What a Three-Helix Minibinder Meets on the Sulfur Carrier Protein ThiS

The surface in question is a patch of bacterial ThiS, the small protein that carries sulfur for making the thiazole part of thiamine. Strands offer small nonpolar side chains, arginines stand to one side, and the loop near the chain's end exposes its backbone. What should a binder place against each part?

Target, ThiS: MTVNGDPRDVPADCTVATVVAEAGVAPDERGVAVAVDGDVVPRSRWAATPLNPEARVEVLRATAGG
Starting binder, 89 residues: SMTERRIEELEKEGRELADALFEELEKNGVPAEGGPLKGVDDFNEAAAKIEEATGKADENPDLSEEAKAALMELARKFFKTIAELQRLQ

This is the structural model for those sequences.
Amino acid sequence: MTVNGDPRDVPADCTVATVVAEAGVAPDERGVAVAVDGDVVPRSRWAATPLNPEARVEVLRATAGG
Amino acid sequence: SMTERRIEELEKEGRELADALFEELEKNGVPAEGGPLKGVDDFNEAAAKIEEATGKADENPDLSEEAKAALMELARKFFKTIAELQRLQ
């Protein structure tokens, strides 16, 4: 699995919500998009979207305050 | 400079993608809260509205899967443009 191009190991039961939390996205942060293999996964589906070892995940944030 | 020109190009592209996304929403009968974002200079605000709008579209049973996919692709392009713009600043 890659997250923004960086290789990552995939724990059991990894979801999009897992990756978003590890990326440091606050629970109430707006203006965040996640794509899995080029397909946007809306926020309401993050907790229910499993990730496999071959997934390409992009976490895209509009906020510059890094 | 070349970096300033690249930033201006990305800003223009970001505005065009946001406009296209909201036009696609209106074409499909999905009103965007706060109205169209034409001329929006704050990409953080635009991104928040786009995320909200695509989430509402995803939950809308009256949208075809093709319409949802088109909206999601425009959203993906917009967010990639904004992410690149952020890297240059």
């Amino acid at each position: 699995m890659t997250v923004n191009g960086d290789p990552r190991d995939v724990p059991a039961d990894c979801t999009v919500a897992t990756v978003v939390a590890e990326a440091g996205v606050a629970p109430d942060e707006r203006g965040v998009a996640v794509a899995v293999d080029g397909d946007v996964v809306p926020r309401s589906r993050w907790a229910a979207t499993p990730l496999n070892p071959e997934a390409r995940v992009e976490v895209l944030r509009a906020t510059a305050g890094g | 400079s070349m970096t300033e020109r690249r930033i201006e190009e990305l800003e223009k592209e970001g505005r065009e993608l946001a406009d296209a996304l909201f036009e696609e929403l209106e074409k499909n009968g999905v009103p965007a809260e706060g109205g169209p974002l034409k001329g929006v200079d704050d990409f953080n605000e635009a991104a928040a509205k786009i995320e909200e709008a695509t989430g509402k579209a995803d939950e809308n049973p009256d949208l075809s899967e093709e319409a949802k996919a088109a909206l999601m692709e425009l959203a993906r392009k917009f967010f990639k443009t904004i992410a690149e713009l952020q890297r240059l600043q």

On the target, the strands supply V32, A33, V34, A35, E58 and L60, a short helix holds R43, S44 and R45, and the tail runs through A62 and T63. In the starting model, binder helix 2 brings E51 to the target's R43 and D58 to its R45. Binder helix 3 lays F79 over G31, V32, A33 and L60, while R76 covers G38 and V40, and Q86 reaches the tail. Every structure and every verdict here is computed, not measured, so whether any design really binds is unknown. Each design changes the parent sequence, meaning the best one so far.

What if two charged contacts become nonpolar, with E51→F on helix 2 and R76→L on helix 3? The pair is predicted to be strongly damaging, and the parent sequence stays. E51 had a salt bridge with the target's R43 and side-chain hydrogen bonds to the backbone of G31 and V32, while R76 lay on G38 and V40. The new model is too uncertain to show what replaces them. Phenylalanine has no charge to offer R43, which may be part of the cost.

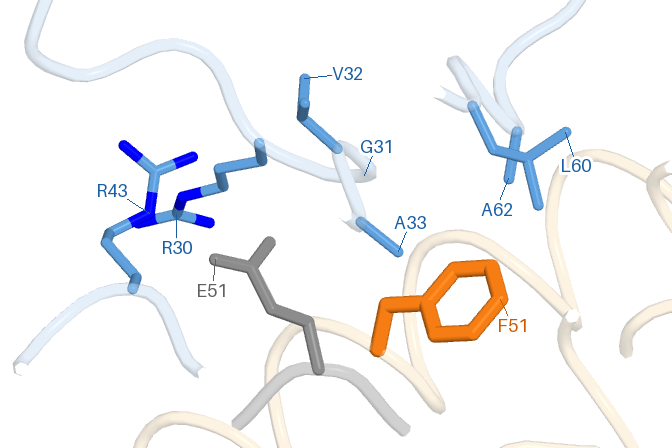
Binder edit E51→F, with the old side chain in gray, the new one in orange, and target residues including G31, V32 and R43 in blue. The close-ups each come from a single predicted structure, whose polar contacts are dashed; a bond that most other predictions lack is treated as absent in the text.

Does the strand patch accept a hydroxyl? This design joins F79→Y to E73→Q, both on helix 3. It ranks lower than the parent sequence and is dropped. Y79 still covers the target's G31, A33 and L60 but leaves V32, and the binder's K80 loses its salt bridge with the target's E58. E73 was only grazing G38, and Q73 has no lasting contact. The tyrosine's polar group may sit poorly on a mostly nonpolar patch.

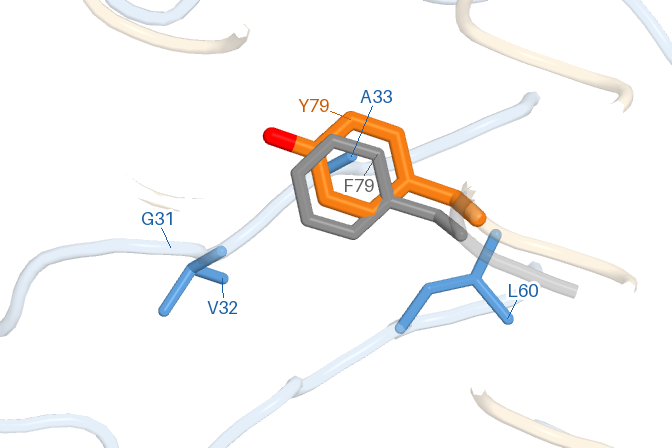
Binder edit F79→Y beside target residues G31, V32, A33 and L60.

If a ring is there, would a smaller nonpolar side chain do? Here F79→L is paired with Q86→R, further along helix 3. The calculation strongly disfavors the design, so neither edit is kept. F79 had been resting on G31, V32, A33 and L60, and Q86 had been hydrogen-bonding to the backbone of T63, but the new placement is too unsure to read. Leucine is nonpolar too, yet it lacks the aromatic ring and may fill the patch less well.

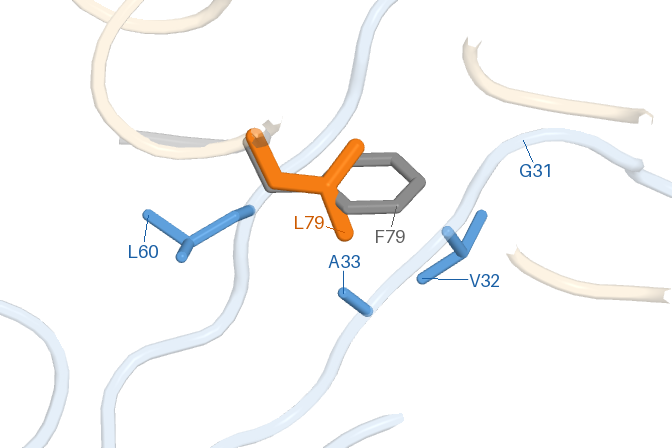
Binder edit F79→L, laid onto the earlier design's pose, near target residues G31, V32, A33 and L60.

What does Q86→R do when F79 is left alone and the other edit is D62→E, in a loop? This design is predicted to improve binding, and both edits enter the parent sequence. Residue 62 touches nothing on the target before or after. R86 swaps the hydrogen bond at T63 for one to the backbone of A62, and lies against A62 and A64. Arginine's longer reach may suit the tail. It also makes F79→L the likelier culprit in the previous design.

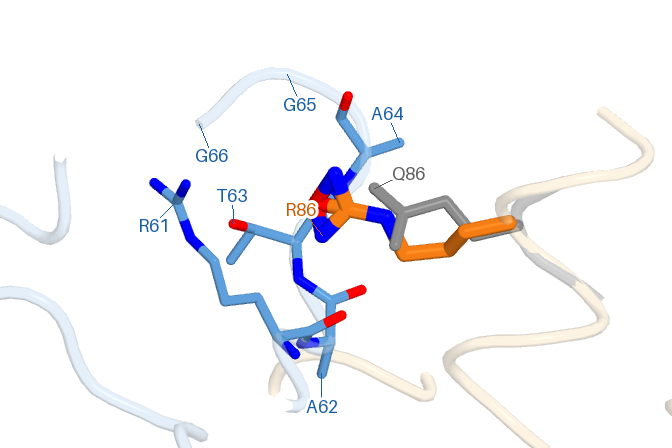
Binder edit Q86→R at the target's tail, with R61, A62, T63 and A64 among the residues drawn.

Can short polar side chains serve at the rim? The edits are E59→S on helix 2 and R76→T on helix 3. Together they are predicted to weaken binding greatly, and the parent sequence is unchanged. S59 grazes the target's S44 just as E59 did. T76 keeps V40 but loses G38, perhaps because threonine is shorter. Elsewhere, E51 loses its hydrogen bond to the backbone of V32, F79 leaves V32, and R86 leaves A64.

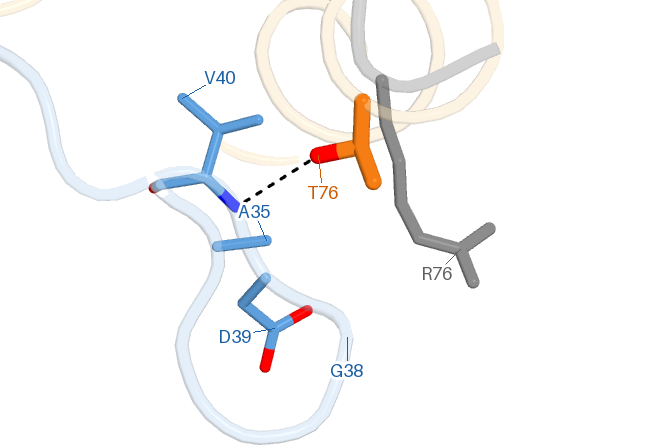
Binder edit R76→T near target residues A35, G38, D39 and V40.

What about positions facing away from the target? E4→L on helix 1 and A70→K on helix 3 are tried together. The design ranks higher, and both edits are carried forward. Neither residue meets the target before or after. The visible change is at R76, which gains a salt bridge with the target's E58 while coming near the like-charged R56. Whether that accounts for the gain is unclear, since the edited residues make no contacts themselves.

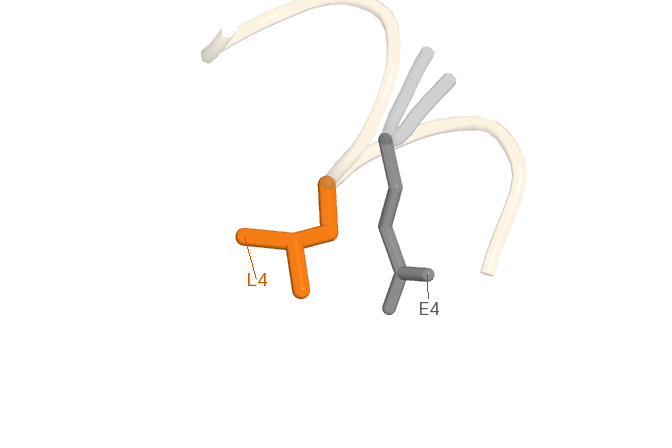
Binder edit E4→L, with no target residue close enough to be drawn.

Would methionine be welcome on helix 2 in place of acids, as E45→M and E52→M? The calculation puts this design far below the parent sequence, which remains as it was. M45 finds no contact, and M52 only brushes the target's R30. F79 gains A62, but E51 loses its hydrogen bond to the backbone of V32, and R76 moves away from R56. These modest shifts do not explain so large a drop.

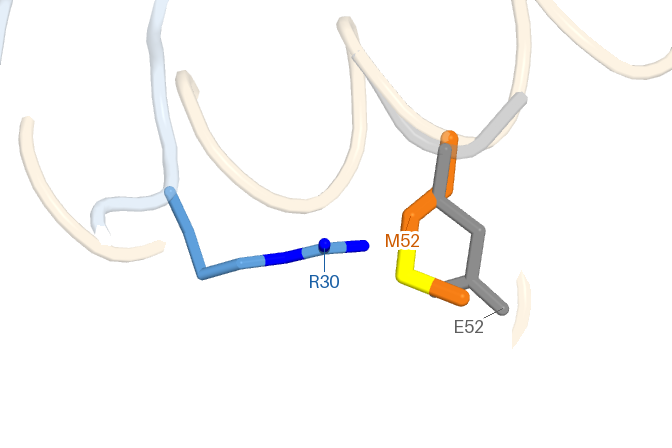
Binder edit E52→M near target residue R30.

Can a proline sit in the first turn of helix 2? A47→P is joined by K56→V, further along the same helix. The design is predicted to be advantageous, and both edits join the parent sequence. A47 only skimmed the target's G31 and A62, whereas P47 settles against A62. Residue 56 has no contact either way. Proline's larger nonpolar surface probably suits A62, though the pair was not tested apart.

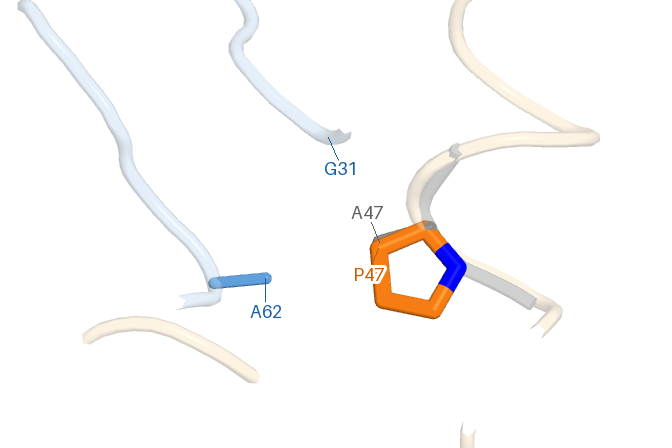
Binder edit A47→P near target residues G31 and A62.

Is one positive charge as good as another at position 76? R76→K comes with G55→A and E59→K on helix 2. The three together are predicted to be severely damaging, and none is kept. K76 hydrogen-bonds to the backbone of G38 and covers V40, but gives up R76's salt bridge with the target's E58. A55 and K59 make only glancing contacts, and R86 loses its hydrogen bond to the backbone of T63. K59 also puts positive charge near the target's R43 and R45, a plausible penalty.

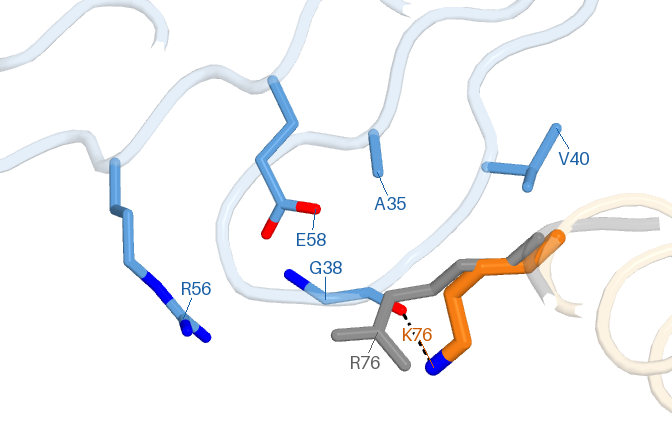
Binder edit R76→K near target residues G38, V40, R56 and E58.

What if E45→M returns in the newer parent sequence, alongside K49→L on helix 2 and E9→Q on helix 1? Binding is predicted to strengthen, and all three edits are carried forward. The pose shifts. M45 now rests on the target's A62, N44 gains hydrogen bonds with T63, including one from backbone to backbone, and P47 reaches L60. In exchange, E51 leaves V32 and M72 leaves V40. Residues 9 and 49 stay clear of the target. Nonpolar methionine plausibly suits A62, but the edits' shares cannot be separated.

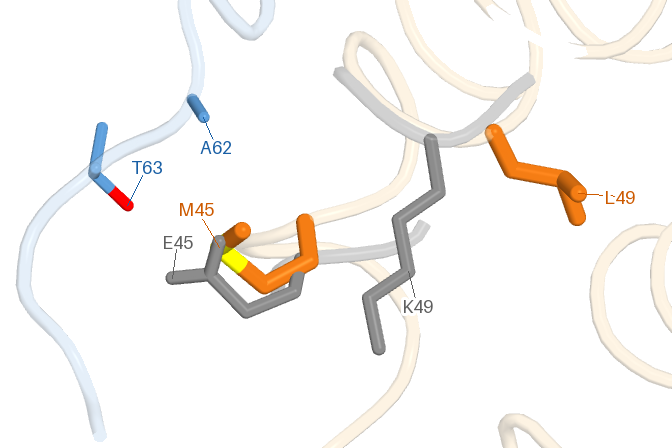
Binder edits E45→M and K49→L near target residues A62 and T63, with the old binder laid onto the new pose.

In this shifted pose, does F79→Y fare differently, now with R86→K? The design ranks lower, and the parent sequence stands. F79 covers A33, V34, A35, V40, E58 and L60. Y79 leaves A33 and V34, touches G38, and gains a hydrogen bond to the target's E58. K86 merely nears L60, where R86 had hydrogen-bonded to the backbone of R61, and both I82 and A83 lose L60. The new hydrogen bond may not repay what the tyrosine and lysine give up.

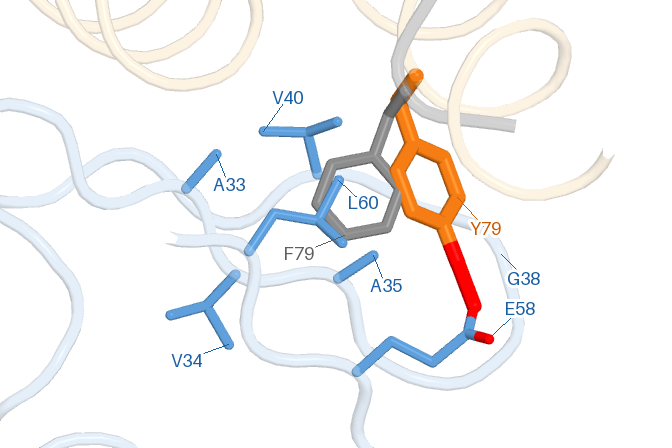
Binder edit F79→Y near target residues A33, V34, G38, E58 and L60.

How particular are the residues at the ends of helix 2's contact face? N44→H lies in the loop just before the helix, and E59→T near its far end. The calculation sees essentially no difference, and the parent sequence is retained. H44 keeps both kinds of hydrogen bond with T63 and also touches G65. T59 loses the hydrogen bond that E59 made to the target's S44. A small gain and a small loss may cancel.

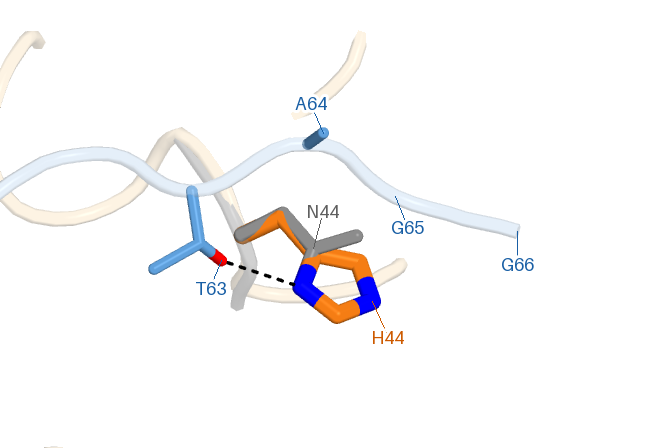
Binder edit N44→H near target residues T63, A64 and G65.

What if charge and nonpolar surface trade places in the middle of helix 2, with I50→R and E51→A? This is predicted to impair binding severely, and both edits are discarded. I50 sat on the target's A33 and V40. E51 had salt bridges with R30 and R43 and a hydrogen bond to the backbone of G31. No trustworthy placement emerges for the new side chains. Arginine's charge is probably a poor match for A33 and V40, though alanine's lack of charge could matter as much.

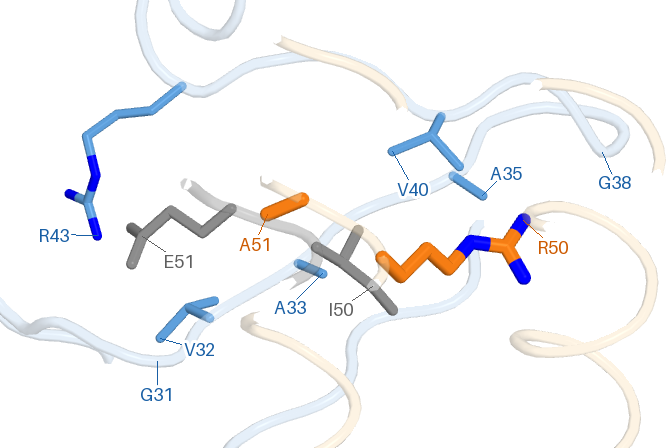
Binder edits I50→R and E51→A near target residues G31, A33, V40 and R43.

Must position 76 be positive at all? This design reverses it with R76→E and adds R87→Q, also on helix 3. The change is predicted to be tolerated, with no clear gain, so the parent sequence does not move. E76 hydrogen-bonds to the backbone of V40 and lies along D39 and V40, although D39 carries the same charge. Q87 loses the salt bridge with the target's E58, and M72 leaves P42. The new backbone bond may offset those losses.

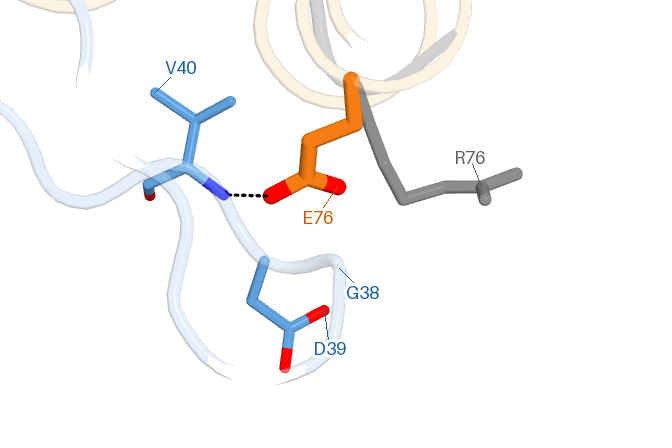
Binder edit R76→E near target residues G38, D39 and V40.

What if two earlier changes are undone, P47→A on helix 2 and Q9→E on helix 1? The design ranks far lower, and the parent sequence keeps P47 and Q9. P47 lies on the target's L60, R61 and A62, while A47 only skims G31 and A62. The pose shifts, N44 loses its hydrogen bonds with T63, and M45 leaves A62, even though E51 regains V32. Alanine's smaller surface may hold this edge less firmly. Residue 9 touches nothing.

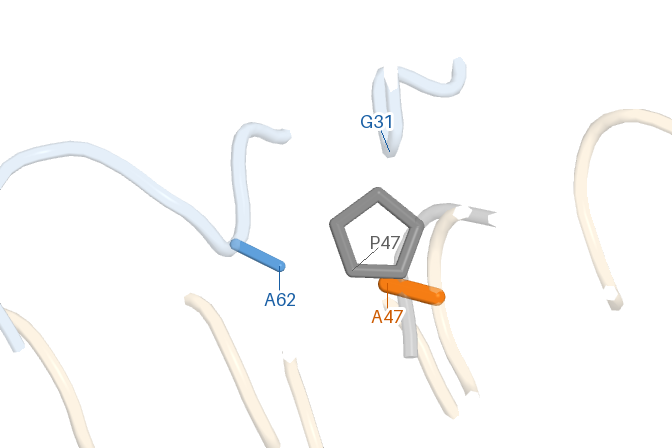
Binder edit P47→A near target residues G31 and A62, with the old binder laid onto the new pose.

Can one nonpolar side chain stand in for another? Try I50→M together with E59→L, both on helix 2. This ranks level with the parent sequence, and neither edit is adopted. M50 keeps the target's A33 but gives up V40. L59 rests on S44 instead of hydrogen-bonding to it, and P47 picks up V32. Position 50 stays nonpolar, which may be why little changes.

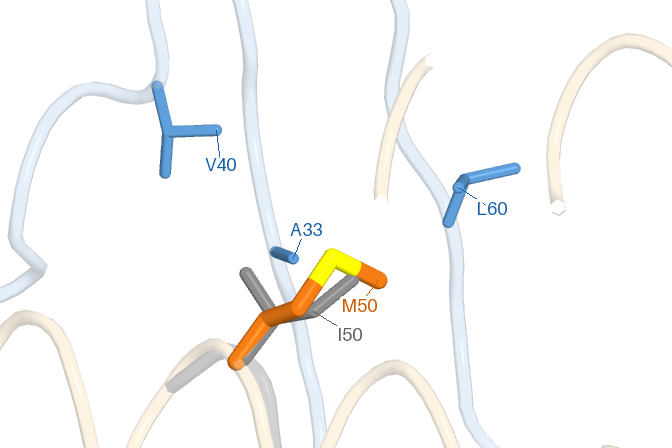
Binder edit I50→M near target residues A33, V40 and L60.

Could E51 be replaced by leucine? E51→L on helix 2 is tried with M72→I on helix 3. The design is disfavored by the calculation, and the parent sequence holds. L51 still lies along the target's R30 and R43 but loses the salt bridges to both, as well as the hydrogen bond to the backbone of G31. I72 no longer meets P42. P47 gains V32 and R76 gains a salt bridge with D39, apparently without making up the difference. An uncharged side chain beside two arginines is a likely weakness.

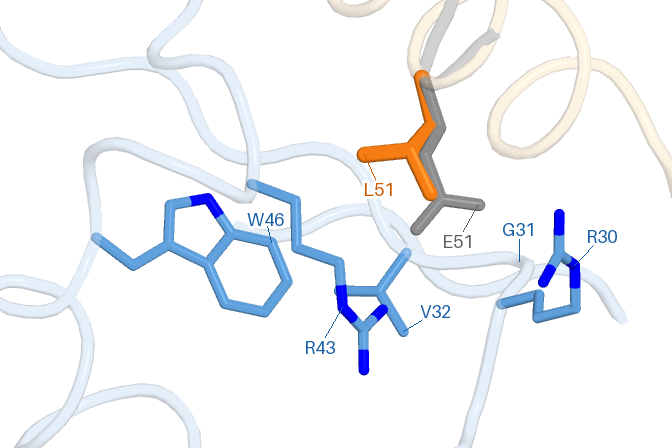
Binder edit E51→L near target residues R30, G31 and R43.

What if M45 goes back to an acid, as M45→E, while T54→V makes another helix 2 position nonpolar? The pair is predicted to be highly damaging and is not kept. E45 has no contact, where M45 lay on A62. N44 loses its hydrogen bonds with T63, and P47 leaves L60. V54 keeps the target's P42 but loses V40. A charged glutamate probably suits A62 less well than methionine does, though T54→V may contribute.

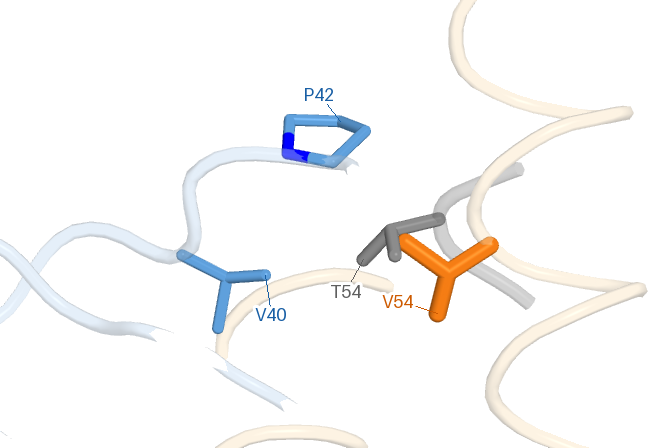
Binder edit T54→V near target residues V40 and P42.

And if E51→L comes with D58→E, both on helix 2? Predicted binding drops sharply, and the parent sequence is left intact. L51 turns to A33 and loses its links to R30, R43 and G31. The binder's new E58 keeps the salt bridge with the target's R45 but not D58's contacts with P42 and S44. The pose shifts: A48 meets G31, L60 and R61, while N44 loses T63 and M45 loses A62. The missing charge at 51 is again a reasonable suspect, but glutamate's extra length may matter too.

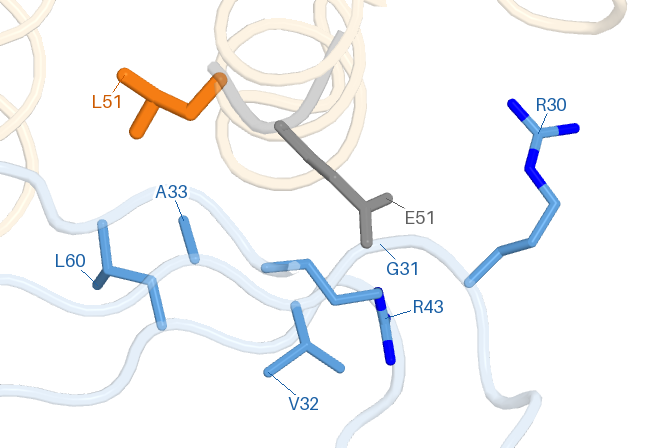
Binder edit E51→L near target residues R30, G31, A33 and R43.

Which sequence is left standing? It is the parent sequence that took in E9→Q, E45→M and K49→L, on top of E4→L, A47→P, K56→V, D62→E, A70→K and Q86→R. It is predicted to bind far better than the starting design, and its modelled interface is confident.

Final binder: SMTLRRIEQLEKEGRELADALFEELEKNGVPAEGGPLKGVDDFNMAPALIEEATGVADENPELSEEAKAKLMELARKFFKTIAELRRLQ

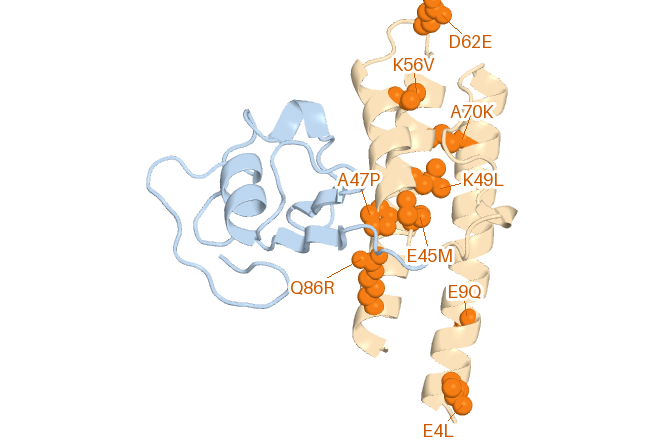
The whole final complex, with the target in pale blue, the binder in pale orange, and the side chains that differ from the start as orange spheres.

So what does this target want from a binder? Over its nonpolar strands, the predictions favor a plain aromatic at F79: both tyrosine designs rank lower, and leucine fails beside an arginine edit that does well elsewhere. I50 should stay nonpolar; methionine is tolerated there, while arginine appears only in a failed pair. Beside the target's R30 and R43, they favor an acid at E51, since every design that replaces it ranks lower, though never as a lone edit. D58 plays a similar part at R45, where even glutamate appears in a much weaker design.

Near the tail, the predictions favor nonpolar M45 and P47 against A62 and L60, with N44 hydrogen-bonding to T63. M45 helps only in some settings, as it also appears in an earlier failed design. Arginine at 86 looks useful for reaching the tail's backbone, and lysine there appears only in a weaker pair. Positions 59 and 76 are harder to read: threonine or leucine at 59 and glutamate at 76 are tolerated, while other swaps there occur in poor combinations. Above all, the predictions advise against putting charge on the nonpolar patch, or taking the acid away from the arginines.